Biochemist: The target is a DUF4325 domain-containing protein from Methanobrevibacter: MKTIIIKDLINHSLESNFAAYELFDVINQCPEEDIIIDFTDVTFISRSFAQAYFSKKIKCGKNINEINLSGEAKDFFNTIRRNFE

The starting design is an 85-residue minibinder: SPPPRRFKTREEAERYAELLERYAREMEEVIREFEREGLELTEEDKNRFYEGIRESIEALKDEEEIERNVYGGFDWLRRRALRRQ

This is the structural model for those sequences.
Amino acid sequence: MKTIIIKDLINHSLESNFAAYELFDVINQCPEEDIIIDFTDVTFISRSFAQAYFSKKIKCGKNINEINLSGEAKDFFNTIRRNFE
Amino acid sequence: SPPPRRFKTREEAERYAELLERYAREMEEVIREFEREGLELTEEDKNRFYEGIRESIEALKDEEEIERNVYGGFDWLRRRALRRQ
């Protein structure tokens, strides 16, 4: 199991599809099959980040779980997630 | 690879082509500027840079949101080059 603290890797504000590229470069290089993405202190997620994130997640094949996302960012992220389920 | 976006009207397809051409020229200018600054850019990173901007233009209707993704791409490309050094 590997935990990635996305604020430390990227930023508290996830504003572009390129941030999702950077995240999945890290995920794909991990030997672990179980990945936790910790969204502590993330305050904003753009539509383009969320779309890129879920597009890559569906192709990744690893067991990826998101934790500590809250507030409006969580609601928005979950809205986008539904487009990929 | 993600499925291609289908455009509903000729106007949407023409707008997509115009934005892609404009940002392709801007991307090439930025790449030349980074190389003049001494950053070493791999072909893989340049290809992913172009692809990320193309995906933004395909996915998004709002030009301001597209522009934010383009700036994110410039930052992403610079950070990748600096990490290798």

Where do they meet?

Structural biologist: At a mostly helical patch. The binder's second and third helices cover target F18, hydrogen-bond to target N17, Y21 and S48, and pair arginines with target E22 and D25. Every structure and binding effect here is predicted by a model that scores the interface, and none is measured. Each design is built on and compared with the best so far, the reference.

Biochemist: What does E65Y do in the binder's third helix?

Structural biologist: It scores far below the reference. E65 only grazes target R47 and S48, and with tyrosine the binder cannot be placed reliably. The added bulk or the lost charge near R47 may be responsible.

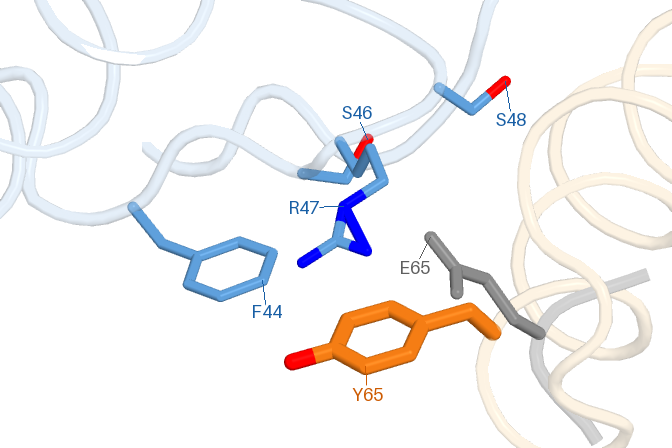
E65Y beside target F44, S46, R47 and S48, with the old side chain gray, the new one orange and target residues blue. Only one of the repeated predictions is pictured each time, with dashes for its possible hydrogen bonds; the discussion ignores those that don't recur across predictions.

Biochemist: And G73A, in the same helix?

Structural biologist: That also scores far below. G73 lightly contacts target F18, and the alanine design has no dependable pose. Possibly the helix passes too close to the ring to admit a methyl group.

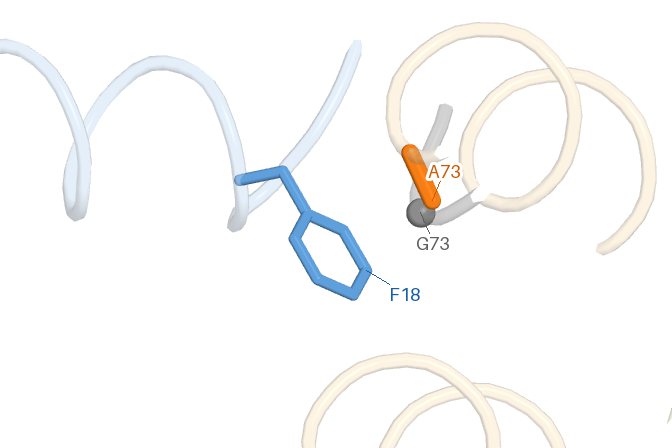
G73A beside target F18.

Biochemist: What about N69Y, between those positions?

Structural biologist: It falls far below the reference. N69 rests against target S16 and hydrogen-bonds to target S48 and the N17 backbone. The tyrosine's placement is uncertain, but a large ring probably cannot reproduce that compact polar arrangement.

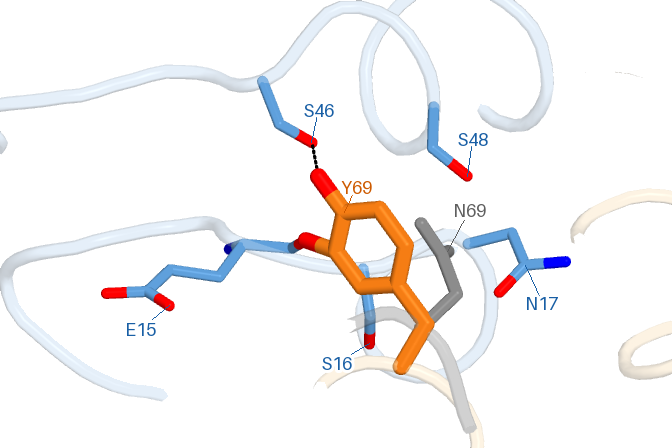
N69Y with target E15, S16, N17, S46 and S48.

Biochemist: How does G52L/E55F fare in the second helix?

Structural biologist: Far below, with no trustworthy pose. In the reference, the G52 backbone hydrogen-bonds to target N17, and E55 to target Y21. Leucine may obstruct the close approach, and phenylalanine lacks glutamate's accepting oxygens; either could matter.

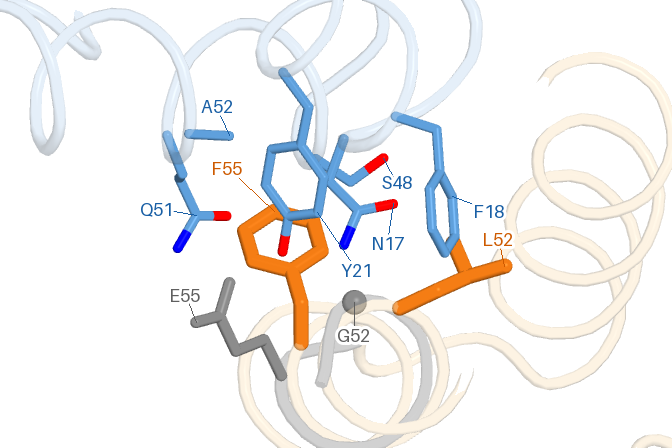
G52L/E55F laid onto the earlier pose, near target N17, F18, Y21 and Q51.

Biochemist: What happens with R83E, in the third helix?

Structural biologist: The design scores below the reference. R83 forms a salt bridge with target E22, whereas glutamate puts a negative charge beside that acid, presumably turning attraction into repulsion.

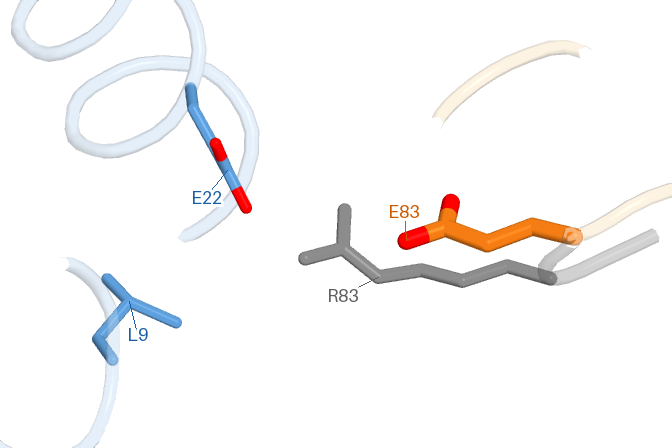
R83E with target L9 and E22.

Biochemist: And R48K/A59Y, in the second helix?

Structural biologist: It scores below. Lysine keeps the salt bridge to target D25. Where A59 skims target Q51, tyrosine hydrogen-bonds to it and lies against both Q51 and R47, while binder W76 gains contact with target Y21. These added contacts do not explain the decline.

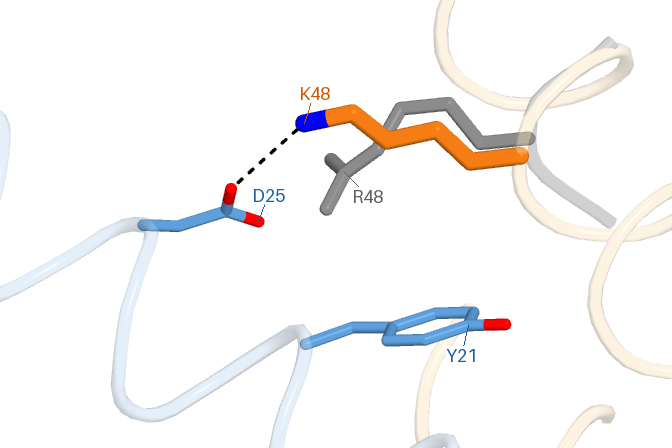
R48K with target Y21 and D25.

Biochemist: What does N69T give?

Structural biologist: A score below the reference, and an uncertain pose. Threonine is small and polar, but its shorter, branched side chain may not span target S48 and the N17 backbone as asparagine does.

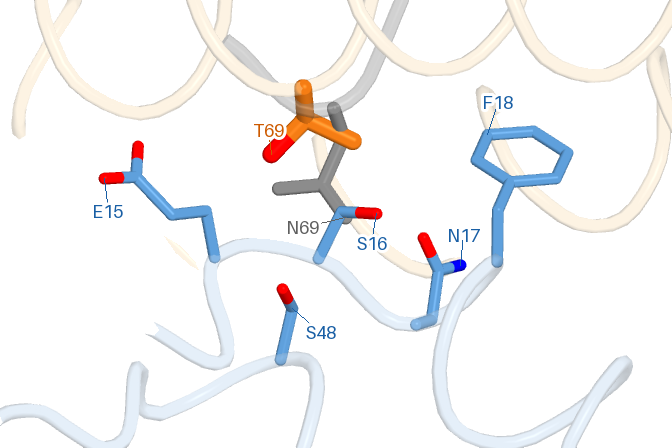
N69T with target E15, S16, N17, F18 and S48.

Biochemist: How about L60M, in the loop after the second helix?

Structural biologist: It scores about level, so L60 stays. Both hydrophobic side chains sit against target S48, and a new contact between binder R68 and target E15 brings no evident benefit.

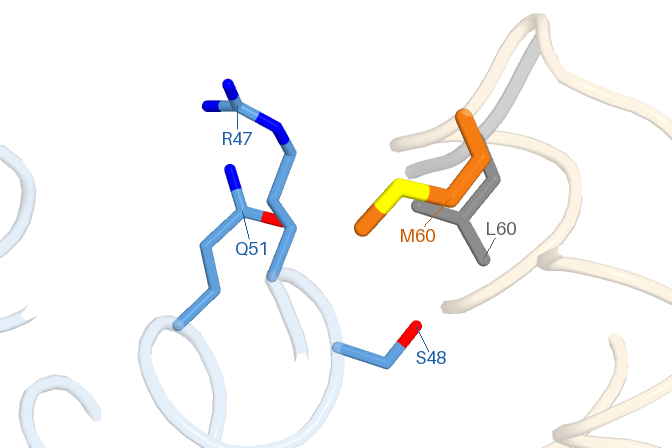
L60M with target R47, S48 and Q51.

Biochemist: And R48G/I53K, in the second helix?

Structural biologist: That pair scores below, leaving the binder's position unresolved. Glycine removes the charge that pairs with target D25, while lysine puts a charge where I53 meets the ring of target F18. Both are plausible costs.

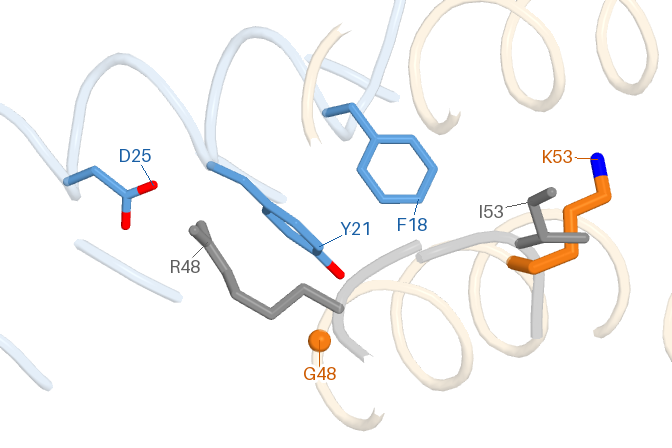
R48G/I53K with target F18, Y21 and D25.

Biochemist: What about N69F?

Structural biologist: It lands far below the reference, without a reliable pose. Phenylalanine's side chain cannot make asparagine's hydrogen bonds to target N17 and S48. Both aromatics fare worse than threonine, suggesting that size matters too.

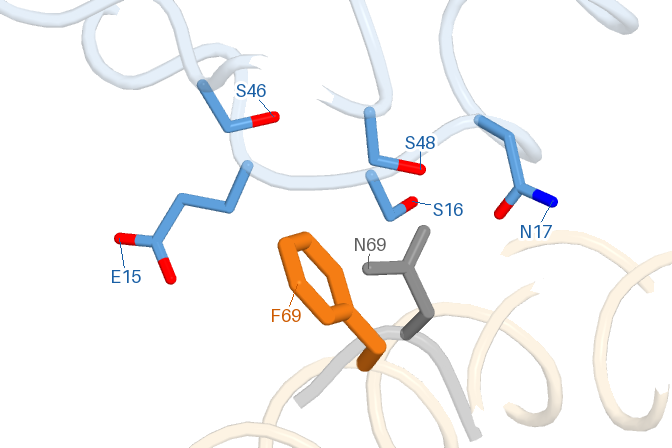
N69F with target E15, S16, N17, S46 and S48.

Biochemist: How does S1W/R48N do?

Structural biologist: It scores below, and its docking is uncertain. S1, at the binder's N-terminus, has no persistent target contact. Neutral asparagine cannot replace the salt bridge from R48 to target D25, a likely cost, though tryptophan may contribute.

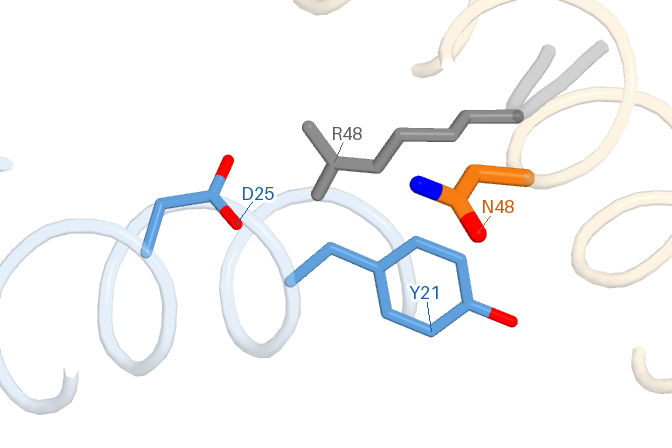
R48N with target Y21 and D25.

Biochemist: And P2E, in the N-terminal loop?

Structural biologist: It scores above and becomes the reference. Neither proline nor glutamate steadily touches the target. Binder R68 gains contacts with target E15 and F44, so the effect may be indirect, but the contacts do not show how.

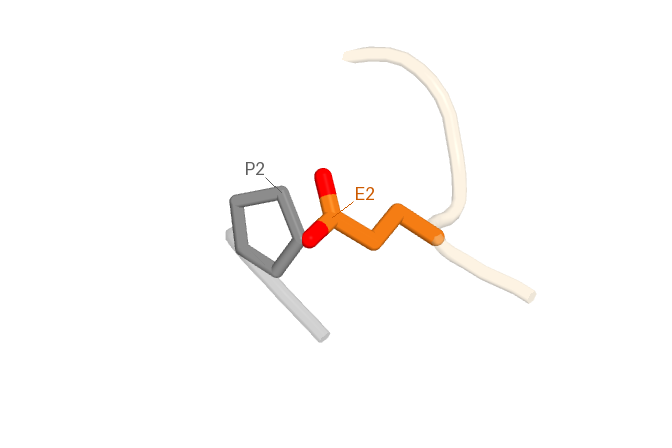
P2E with the old binder laid onto the new pose and no target residue close enough to draw.

Biochemist: What does I53V do on that background?

Structural biologist: It scores above the reference and is carried forward with P2E. Isoleucine presses against target F18, while the smaller valine only brushes it. Trimming might let neighbouring residues settle around the ring, though no new contact confirms this.

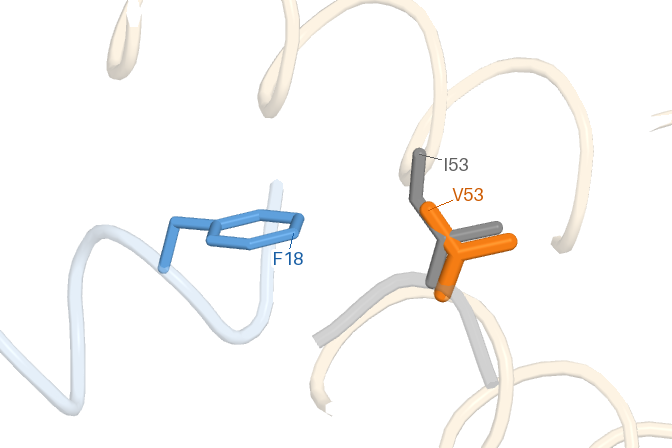
I53V beside target F18.

Biochemist: What about E65Q/N69D?

Structural biologist: The pair scores below. In this reference E65 forms a salt bridge with target R47, which glutamine hardly reaches. D69 keeps hydrogen bonds to target S48 and the N17 backbone but loses asparagine's packing against S16 and S48. Binder R68 leaves target F44, while R80 regains its bridge to target D25. Losing the R47 pairing may matter, but neither mutation is isolated.

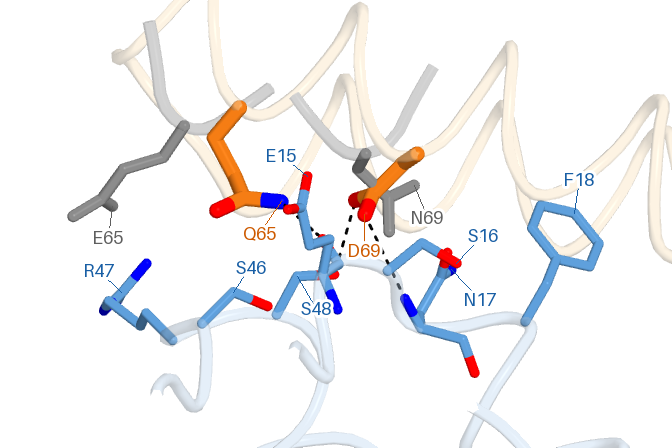
E65Q/N69D with target S16, N17, R47 and S48 among the residues drawn.

Biochemist: And E2P, restoring the proline?

Structural biologist: It scores far below the reference. Neither residue holds a target contact, yet binder E65 loses its bridge to target R47 and R68 leaves target E15, although R80 recovers target D25. This supports an indirect benefit from E2, which stays.

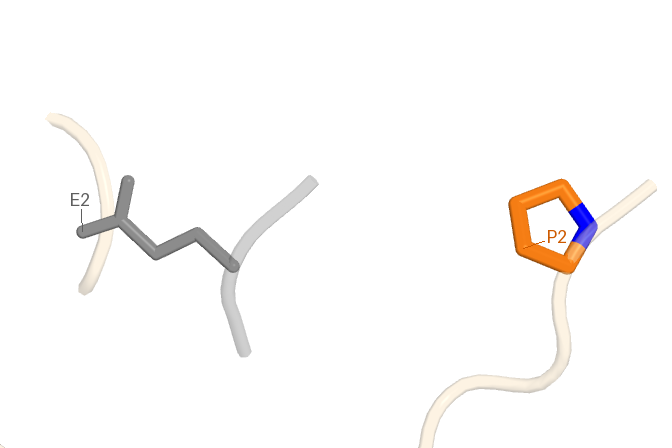
E2P with the old binder laid onto the new pose and no target residue near enough to show.

Biochemist: How does A59I/N69D fare?

Structural biologist: It scores above, making it the new reference. Isoleucine lies against target R47 and Q51, where alanine only skimmed Q51. D69 keeps the hydrogen bond to target S48, rests against N17 and makes a backbone hydrogen bond with S16. Binder R48 and G52 gain contacts with target Y21, although R48 nears the like-charged target K56, and L60 and E65 release target R47. Better filling at position 59 may help, but the gain belongs to the pair.

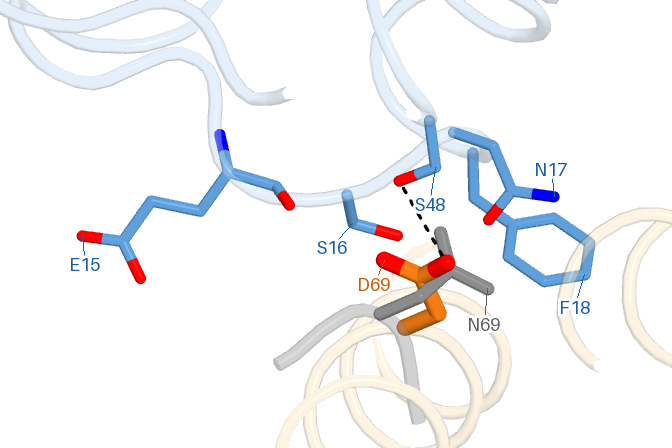
N69D with target E15, S16, N17, F18 and S48.

Biochemist: What happens with R5Y/E65Q?

Structural biologist: It drops far below the reference. Loop position 5 has no lasting target contact either way; E65 now has none either, and glutamine just grazes target R47. Binder V53 gains packing with target F18, but R48 and G52 lose target Y21, and I59 loses R47. The interface seems to shift, for unclear reasons.

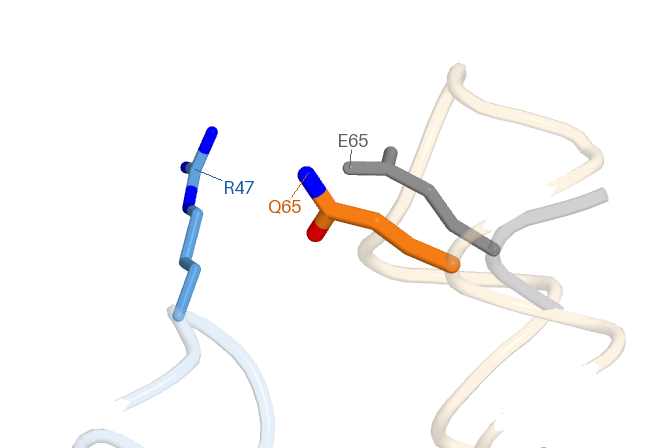
E65Q beside target R47.

Biochemist: And R68E/G72A, in the third helix?

Structural biologist: That design scores far below. R68 brushes target E15 and S16, and glutamate brings a like charge close to E15. Alanine, like G72, only skims target S16 and F18. Binder D69 trades its S16 hydrogen bond and N17 contact for packing against S16, and R48 loses target Y21. Repulsion, crowding or both could be responsible.

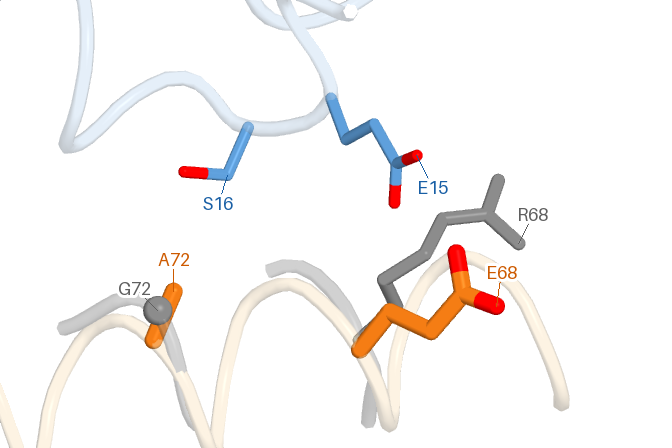
R68E/G72A with target E15 and S16.

Biochemist: What about K61E, in the loop after the second helix?

Structural biologist: It scores below, so K61 stays. Neither residue consistently reaches the target. Binder V53, L60 and R68 gain contacts with target F18, R47 and E15 respectively, which leaves the decline unexplained.

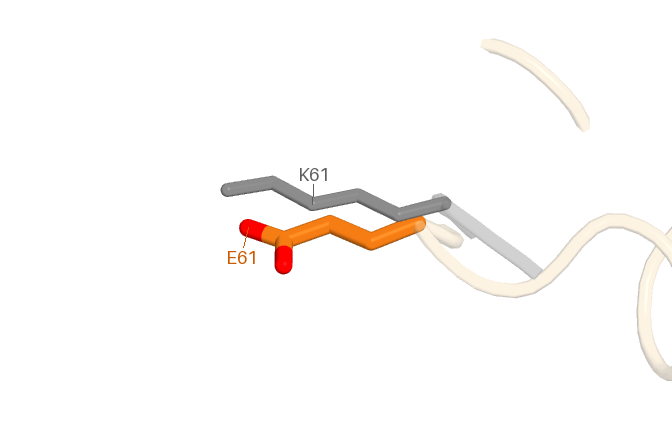
K61E, with no target residue close enough to draw.

Biochemist: Which design is best overall?

Structural biologist: P2E/I53V/A59I/N69D, which scores far above the start and has a confidently predicted interface: SEPPRRFKTREEAERYAELLERYAREMEEVIREFEREGLELTEEDKNRFYEGVRESIEILKDEEEIERDVYGGFDWLRRRALRRQ

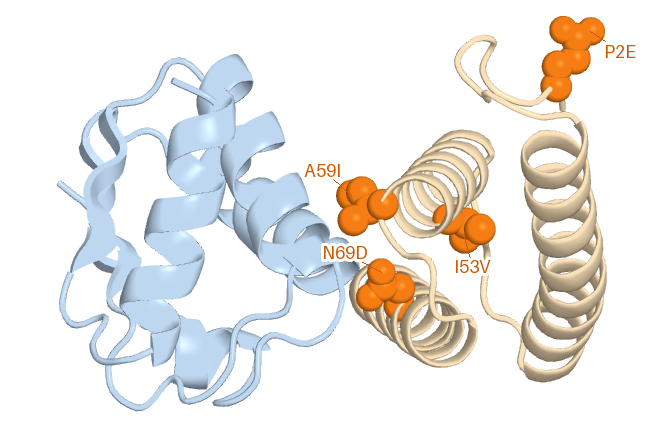
The final complex, with the target pale blue, the binder pale orange and the side chains of P2E/I53V/A59I/N69D as orange spheres.

Biochemist: So what does this target want from a binder?

Structural biologist: The predictions favor an aromatic centre with complementary charges beside it. Binder F49 and W76 cover target F18, with W76 also reaching Y21 and E22. Binder R48 and R80 pair with target D25, and R79 and R83 with target E22. The G52 backbone hydrogen-bonds to target N17 and Y21, and E55 to Y21.

They also favor a close fit: valine at binder position 53, glycine at 73, and a compact hydrogen-bonding residue at 69 facing target S16, N17 and S48. That means asparagine, or aspartate when accompanied by isoleucine at 59. Glutamate is preferred to proline at position 2, despite making no steady contact.

They argue against aromatics at 69, tyrosine at 65 and an acid facing target E22. Less certainly, because those mutations come in pairs, they discourage an acid near target E15, bulk at 52 and replacing R48. Extra contacts alone do not ensure better predicted binding.